A phenylalanine in a loop is the landmark of this site on TsaE, a tRNA threonylcarbamoyladenosine biosynthesis protein. The loop leads into a strand that offers backbone hydrogen bonds and acidic side chains, and a 65-residue minibinder meets both with its second and third helices. All structures and binding effects described here are predicted by computation, and none has been measured.

Target sequence: MKKNIFTKKSNIENIEEIASFLCDTLKNGDLIIMKGNLGFGKTTFVRIFAKLLKSDDIVSSPSFTLINEYDIILKNEETILRHVDLYRLSSEDELNNIGFKDKIKERGITMIEWGDKFESYFDKPYYELEIEMLENEEKSRLYRINLIQ

Starting binder: GESLLEQARRILERMLAEAEAGDADLTADDRQFVRQFRRWRRRGDPILIRVLLRDFVRYLREYRQ

The two are predicted to dock like this:
Amino acid sequence: MKKNIFTKKSNIENIEEIASFLCDTLKNGDLIIMKGNLGFGKTTFVRIFAKLLKSDDIVSSPSFTLINEYDIILKNEETILRHVDLYRLSSEDELNNIGFKDKIKERGITMIEWGDKFESYFDKPYYELEIEMLENEEKSRLYRINLIQ
Amino acid sequence: GESLLEQARRILERMLAEAEAGDADLTADDRQFVRQFRRWRRRGDPILIRVLLRDFVRYLREYRQ
Repeated sequence: MKKNIFTKKSNIENIEEIASFLCDTLKNGDLIIMKGNLGFGKTTFVRIFAKLLKSDDIVSSPSFTLINEYDIILKNEETILRHVDLYRLSSEDELNNIGFKDKIKERGITMIEWGDKFESYFDKPYYELEIEMLENEEKSRLYRINLIQ
Repeated sequence: GESLLEQARRILERMLAEAEAGDADLTADDRQFVRQFRRWRRRGDPILIRVLLRDFVRYLREYRQ
């Protein structure tokens, strides 16, 4: 069952309200699947999100790495942001081989780019962040956060 | 025989040492691998280290030529 819990139109470079909503909503063990085509701002969102959560780490696209981890502070508690990019992955076998289902349930928050390639792989509940480009608005995006349960 | 993952580990350990010494012959992508390797080696996460090493082998083969 999919329930929209937040919708906001915003500039791709000014996403603090969307990120703040997630910070208030998420807890350790939560999973966010990020949906949107290449260039819609998924990695930029993760970078701003991590900065809002007081990460001192430099967030970059995990284009060559499957998983990057960063230290963050969530609700006054030190924890981990696990940034995953499944773009280059062609099958779930690689995820199974590393025990990925158990890894994403560990302490921390997991944000997955291109996770919709394998939606049936992920156990419910989880969150979904949809980023949609608006026609004739180069830097504006529509952001939807859905709870999948 | 030494596995490809063991070879990749030694290369990445050398790159980490060079980065800590201030040797700047590393690309931005190299530095990302080094940063994650340092983090997971310090925390003792063998699963994530193995994942990173597999990614690094592919990176060396396809891009760092």

Each mutant is made from the incumbent, the best design so far, and is compared with it. Mutations carry forward only when their mutant becomes the incumbent. Mutated positions always belong to the binder.

The mutant with R to D at position 43 and V to A at position 51 is inferior by the score. In the starting binder, R43 forms a salt bridge with target D71, and V51 rests against target L66 and I98. The mutant cannot be placed reliably on the target. Facing one acid with another and shrinking a hydrophobic contact are both plausible causes.

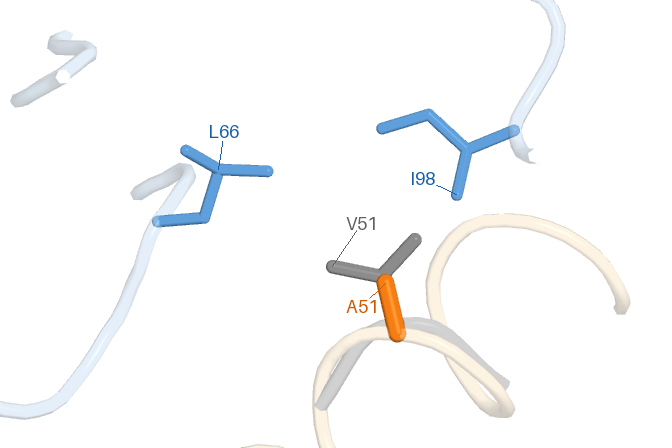
V to A at position 51 beside target L66 and I98, with the old side chain in gray, the new one in orange and target residues in blue. These views use one predicted model apiece and draw its polar contacts as dashes; only those that persist from model to model count as bonds in the text.

W to V at position 40 is predicted to be damaging. Binder W40 lies across target I67, N68 and E69 and hydrogen bonds to E69. No dependable complex emerges with valine, whose short, branched side chain probably covers too little of the strand.

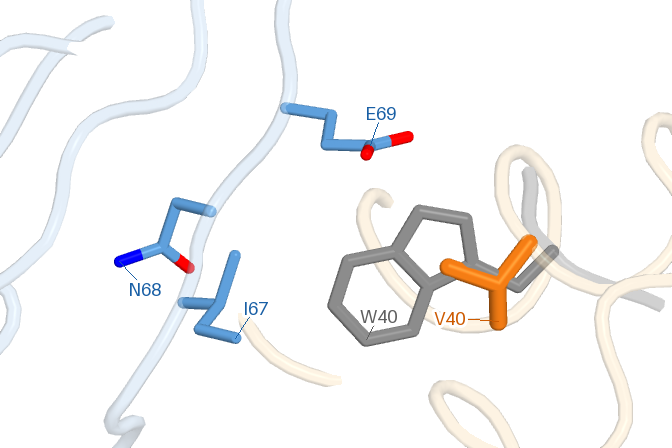
W to V at position 40, with target I67, N68 and E69.

W to F at position 40 is superior by the score, and this mutant becomes the incumbent. Binder F40 touches only target E69 and makes no hydrogen bond, while binder L48 picks up target I67. A smaller aromatic ring may preserve enough cover while letting its neighbours settle. The gain comes even though binder R58 loses its hydrogen bond to the target F64 backbone.

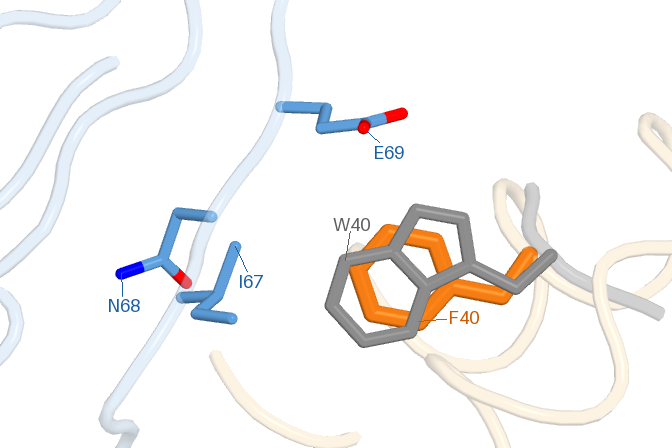
W to F at position 40, with target I67, N68 and E69.

Together, R to G at position 54 and Y to V at position 63 are predicted to be advantageous, and both are kept. Binder R54 only grazes target I98, and glycine makes no lasting contact. Binder V63 retains the tyrosine's contact with target F64 but gives up its packing and hydrogen bond with target R88, which now forms a salt bridge with binder E62. That exchange may help, though neither mutation is tested alone.

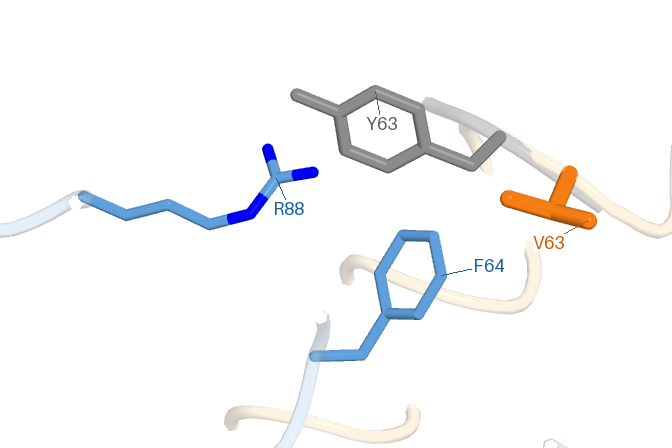
Y to V at position 63, near target F64 and R88.

D to N at position 45 with L to I at position 48 is far inferior by the score. In the incumbent, D45 pairs with target K103, despite lying near the acidic target E106, and L48 packs against target I67 and K103. The mutant has no trustworthy bound model, so the lost charge and the altered branching remain only suspects.

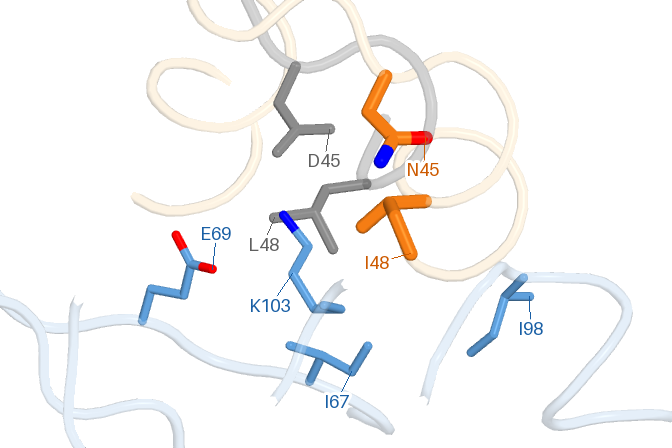
L to I at position 48 and D to N at position 45, with target I67, E69, I98 and K103.

Combining Q to Y at position 32 with R to D at position 58 is predicted to be severely damaging. Binder Q32 hydrogen bonds to target S60, N68 and Y70, whereas binder R58 has no stable partner in this incumbent. The mutant's position on the target is uncertain. A bulky ring may not fit where the amide does, and the charge reversal could also contribute.

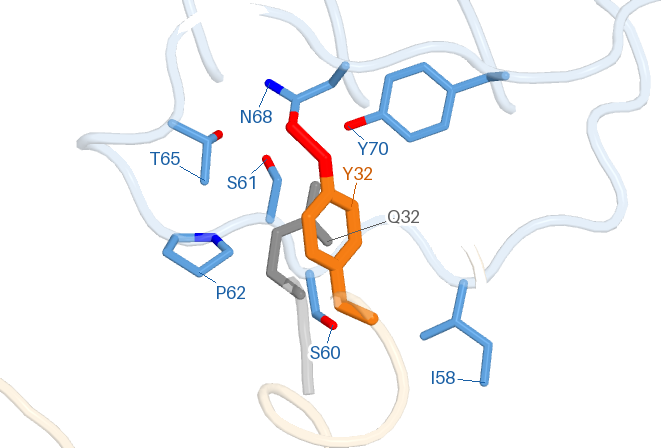
Q to Y at position 32, among target residues including S60, N68 and Y70.

The mutant carrying D to M at position 29 and R to K at position 42 is far inferior by the score. Binder M29 touches target F64 as the aspartate does, and K42 loses the arginine's faint contact with target D71. Elsewhere, binder Q32 trades target N68 and Y70 for T65 and the S61 backbone, and binder R39 trades its salt bridge with target E69 for one with D57. This suggests a less favorable seating of the second helix.

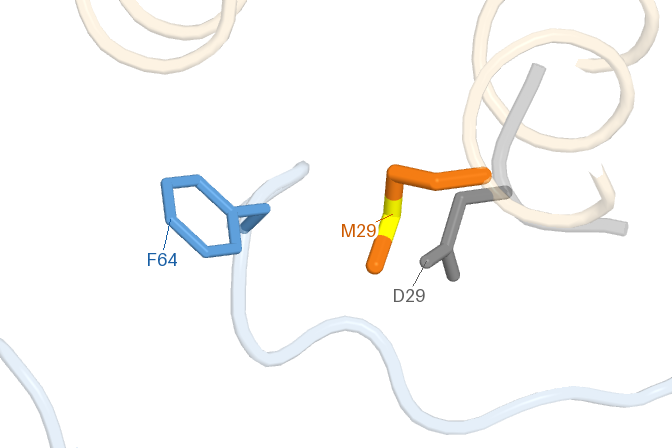
D to M at position 29, beside target F64.

Q to L at position 36 plus I to Y at position 47 is predicted to be damaging. The leucine packs against target T65 and N68 but cannot make the glutamine's hydrogen bond to the target E69 backbone. The tyrosine keeps the isoleucine's contact with target I98, bonds to its backbone and also reaches target G99 and K103. These additions apparently fail to offset the losses along the strand, which include the salt bridge from binder R43 to target D71.

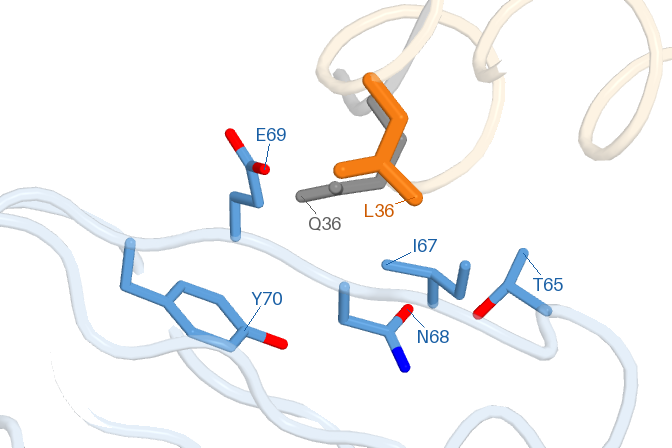
Q to L at position 36, with target residues including T65, N68 and E69.

D to N at position 25 with D to E at position 30 is superior by the score, and both mutations carry forward. Neither position holds a steady contact with the target, before or after. Binder R43 leaves target D71 and I80 for a salt bridge with target E69, and binder E62 gains contact with target F64. Any benefit therefore seems indirect.

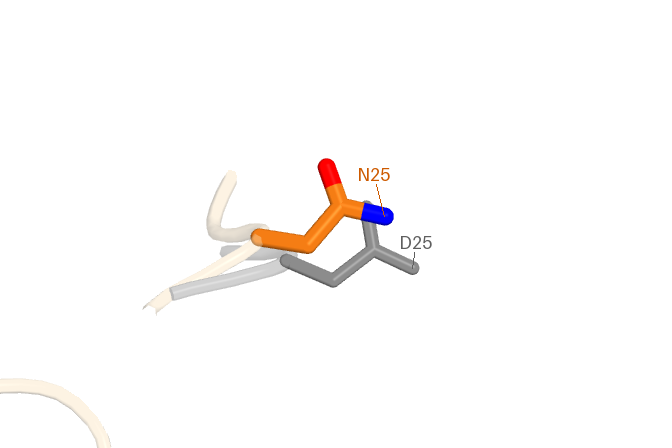
D to N at position 25, with no target residue close enough to draw.

D to I at position 29 and L to F at position 48 are jointly predicted to be very damaging. Binder position 29 still touches target F64, and F48 keeps the leucine's contacts with target I67 and K103 but not E69. Binder Q32 also loses its hydrogen bond to target S60. These modest changes do not readily explain so large a drop.

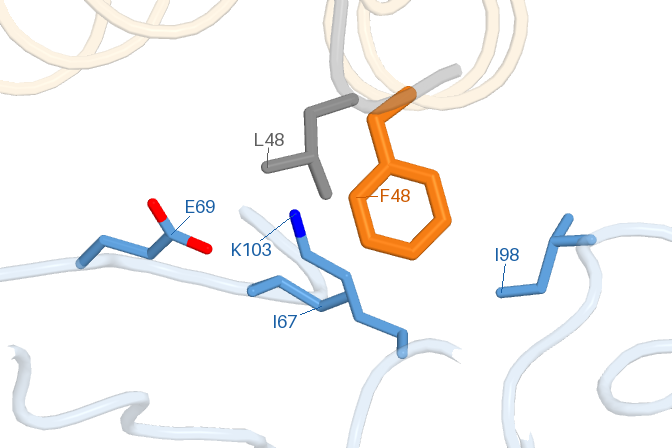
L to F at position 48, with target I67, E69, I98 and K103.

With L to F at position 26 and F to W at position 40, the mutant is far inferior by the score. Binder position 26 sits in a loop and engages the target with neither side chain. The tryptophan regains target I67 and the hydrogen bond to target E69, but binder R39 loses its bond to the E69 backbone and binder Q32 loses target S60. The larger ring may displace its neighbours, although the loop mutation could share the blame.

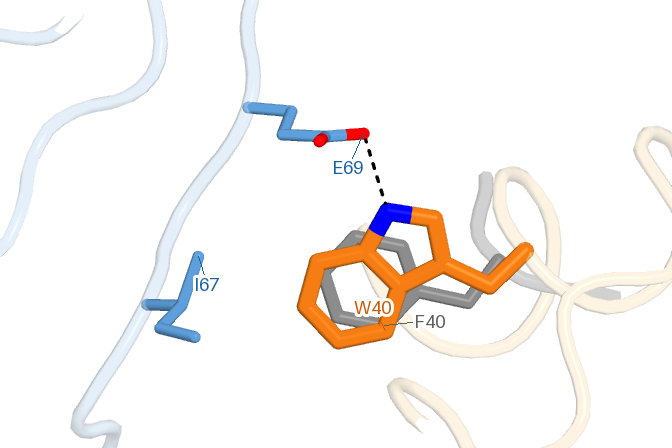
F to W at position 40, against target I67 and E69.

F to M at position 33 alongside F to Y at position 40 is predicted to be damaging. Binder F33 packs against target F64 and T65, while methionine reaches only T65. Binder Y40 stays on target E69 and adds a hydrogen bond to the target I67 backbone. Losing the aromatic contact with target F64 may outweigh that bond, but the effects cannot be separated.

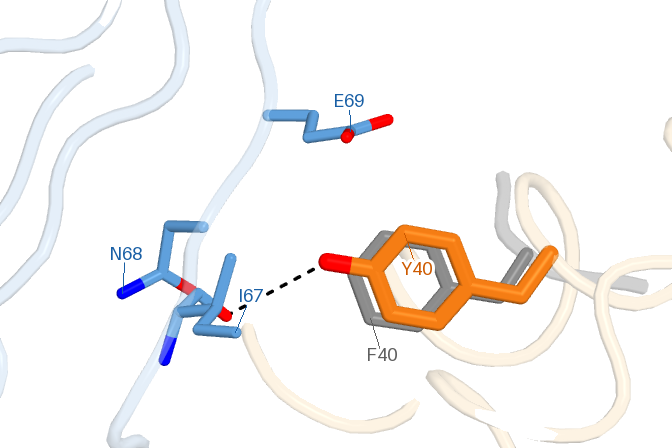
F to Y at position 40, with target I67, N68 and E69.

Q to H at position 36 is far inferior by the score. Like glutamine, histidine touches target N68 and hydrogen bonds to the target E69 backbone. However, binder R39 loses its own bond to that backbone and its packing against target Y70, while binder R35 moves from target I58 to D57 and the E69 backbone. The rigid ring seems to preserve the local contacts at its neighbours' expense.

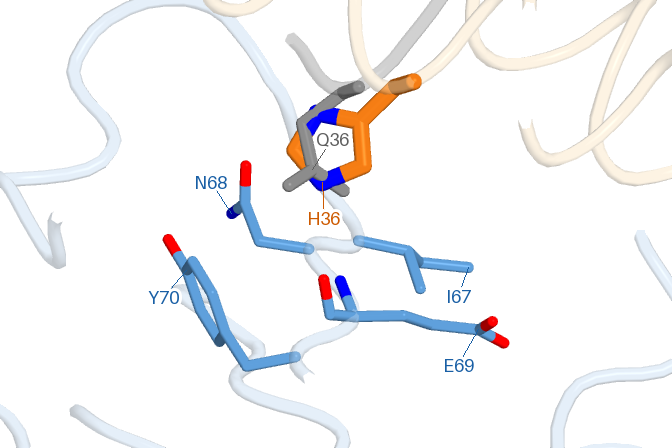
Q to H at position 36, along target I67, N68, E69 and Y70.

F to M at position 56 is predicted to be advantageous, and the mutant takes over as incumbent. Neither side chain has a persistent target contact, so the contacts do not explain the gain. A flexible methionine might adjust how the third helix packs within the binder.

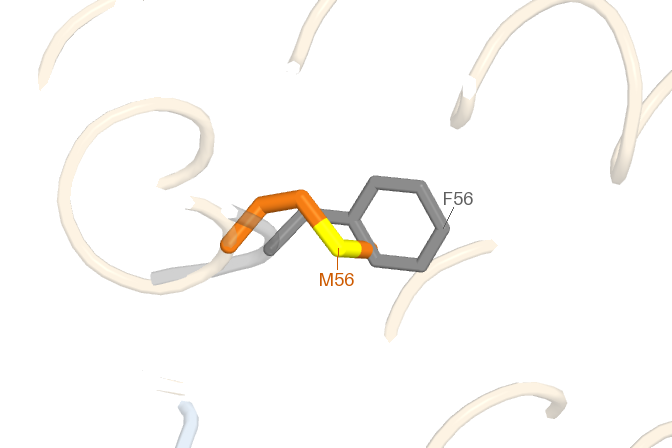
F to M at position 56, with no target residue near enough to show.

R to M at position 39 is inferior by the score. Binder R39 lies against target E69 and Y70 and forms salt bridges with target E69 and D71. Methionine keeps only the packing against E69. Binder R42 steps in to pair with target D71, but apparently cannot replace a positive charge that reaches both acids.

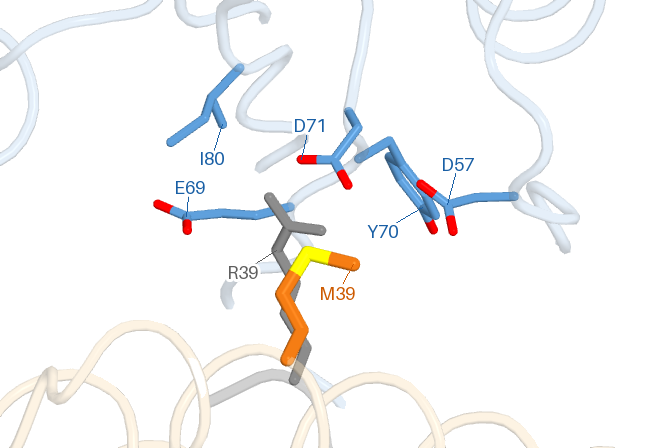
R to M at position 39, with target residues including E69, Y70 and D71.

L to F at position 52 is predicted to be strongly damaging. Both side chains touch target T65, but in the mutant, binder Q32 abandons target N68 and Y70 for the target I58 backbone. The added bulk may shift the neighbouring helix relative to the strand.

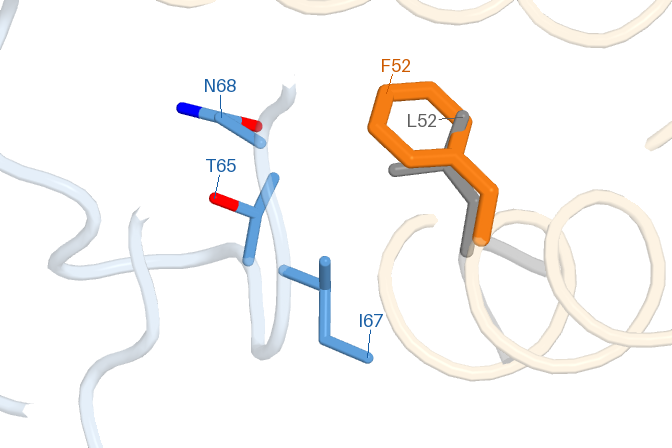
L to F at position 52, near target T65, I67 and N68.

The pairing of D to R at position 29 with L to V at position 48 is far inferior by the score. The incumbent places D29 against target F64 and L48 against target I67 and K103, but no reliable arrangement is found for the mutant. Valine may fit the leucine's space poorly, or the reversed charge may be unwelcome by the target loop.

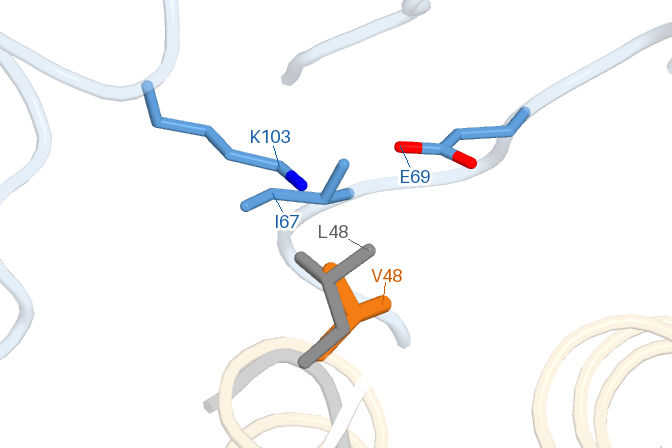
L to V at position 48, with target I67, E69 and K103.

D to L at position 55 with E to R at position 62 is predicted to be highly damaging. The leucine touches target T65 and L66 but loses the aspartate's contact with target F64 and its hydrogen bond to the L66 backbone. Binder R62 also loses target F64 and puts a positive charge beside target R88, where glutamate forms a salt bridge. Either change could plausibly account for the decline.

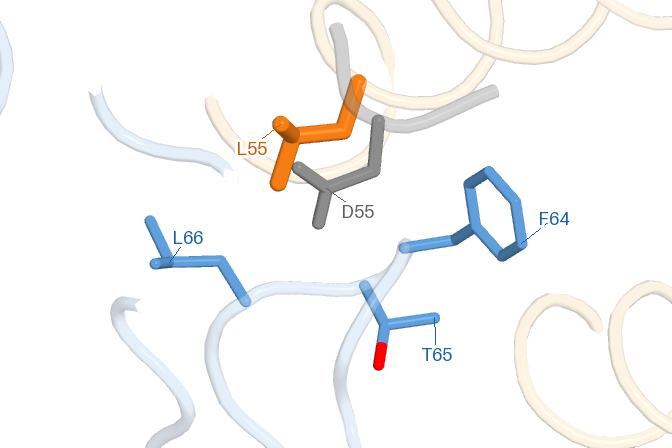
D to L at position 55, with target F64, T65 and L66.

The best design overall is the remaining incumbent, which is far superior to the start by the score. It carries D to N at position 25, D to E at position 30, W to F at position 40, R to G at position 54, F to M at position 56 and Y to V at position 63.

Final binder: GESLLEQARRILERMLAEAEAGDANLTADERQFVRQFRRFRRRGDPILIRVLLGDMVRYLREVRQ

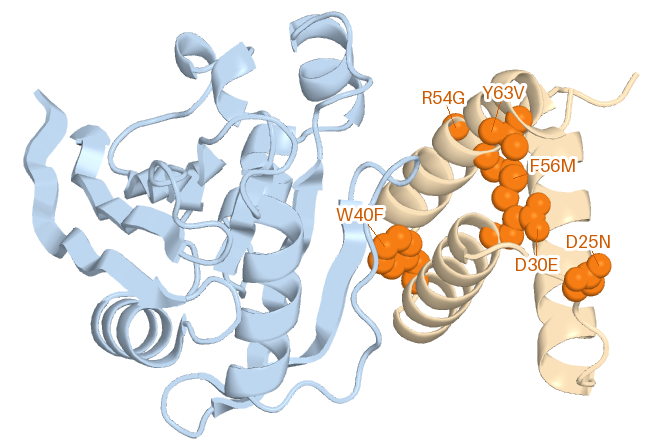
The final complex, with the target in pale blue, the binder in pale orange and the side chains that differ from the start as orange spheres.

The predictions favor a binder that surrounds target F64 and matches the polar groups of the adjoining strand. In the confidently modelled final interface, binder D29, F33, D55, Y59, E62 and V63 gather around that ring. Acids suit binder position 55, for the target L66 backbone, and positions 62 and 45, for target R88 and K103, although the evidence comes from paired mutations.

Along the strand, the favored binder has glutamines at positions 32 and 36 for hydrogen bonds, arginines at 39 and 43 for the acidic patch of target E69 and D71, and phenylalanine at 40. Medium-sized aliphatic side chains at 48, 51 and 52 cover target T65, L66, I67 and I98.

Single mutations argue against histidine at binder position 36, methionine at 39, valine or tryptophan at 40 and phenylalanine at 52. Every mutant that replaces binder D29 or L48 also fares much worse, though always with a second mutation present. More broadly, the predictions disfavor setting like charges against target D71 or R88, and gaining a local contact at the cost of the hydrogen bonds and salt bridges along the strand.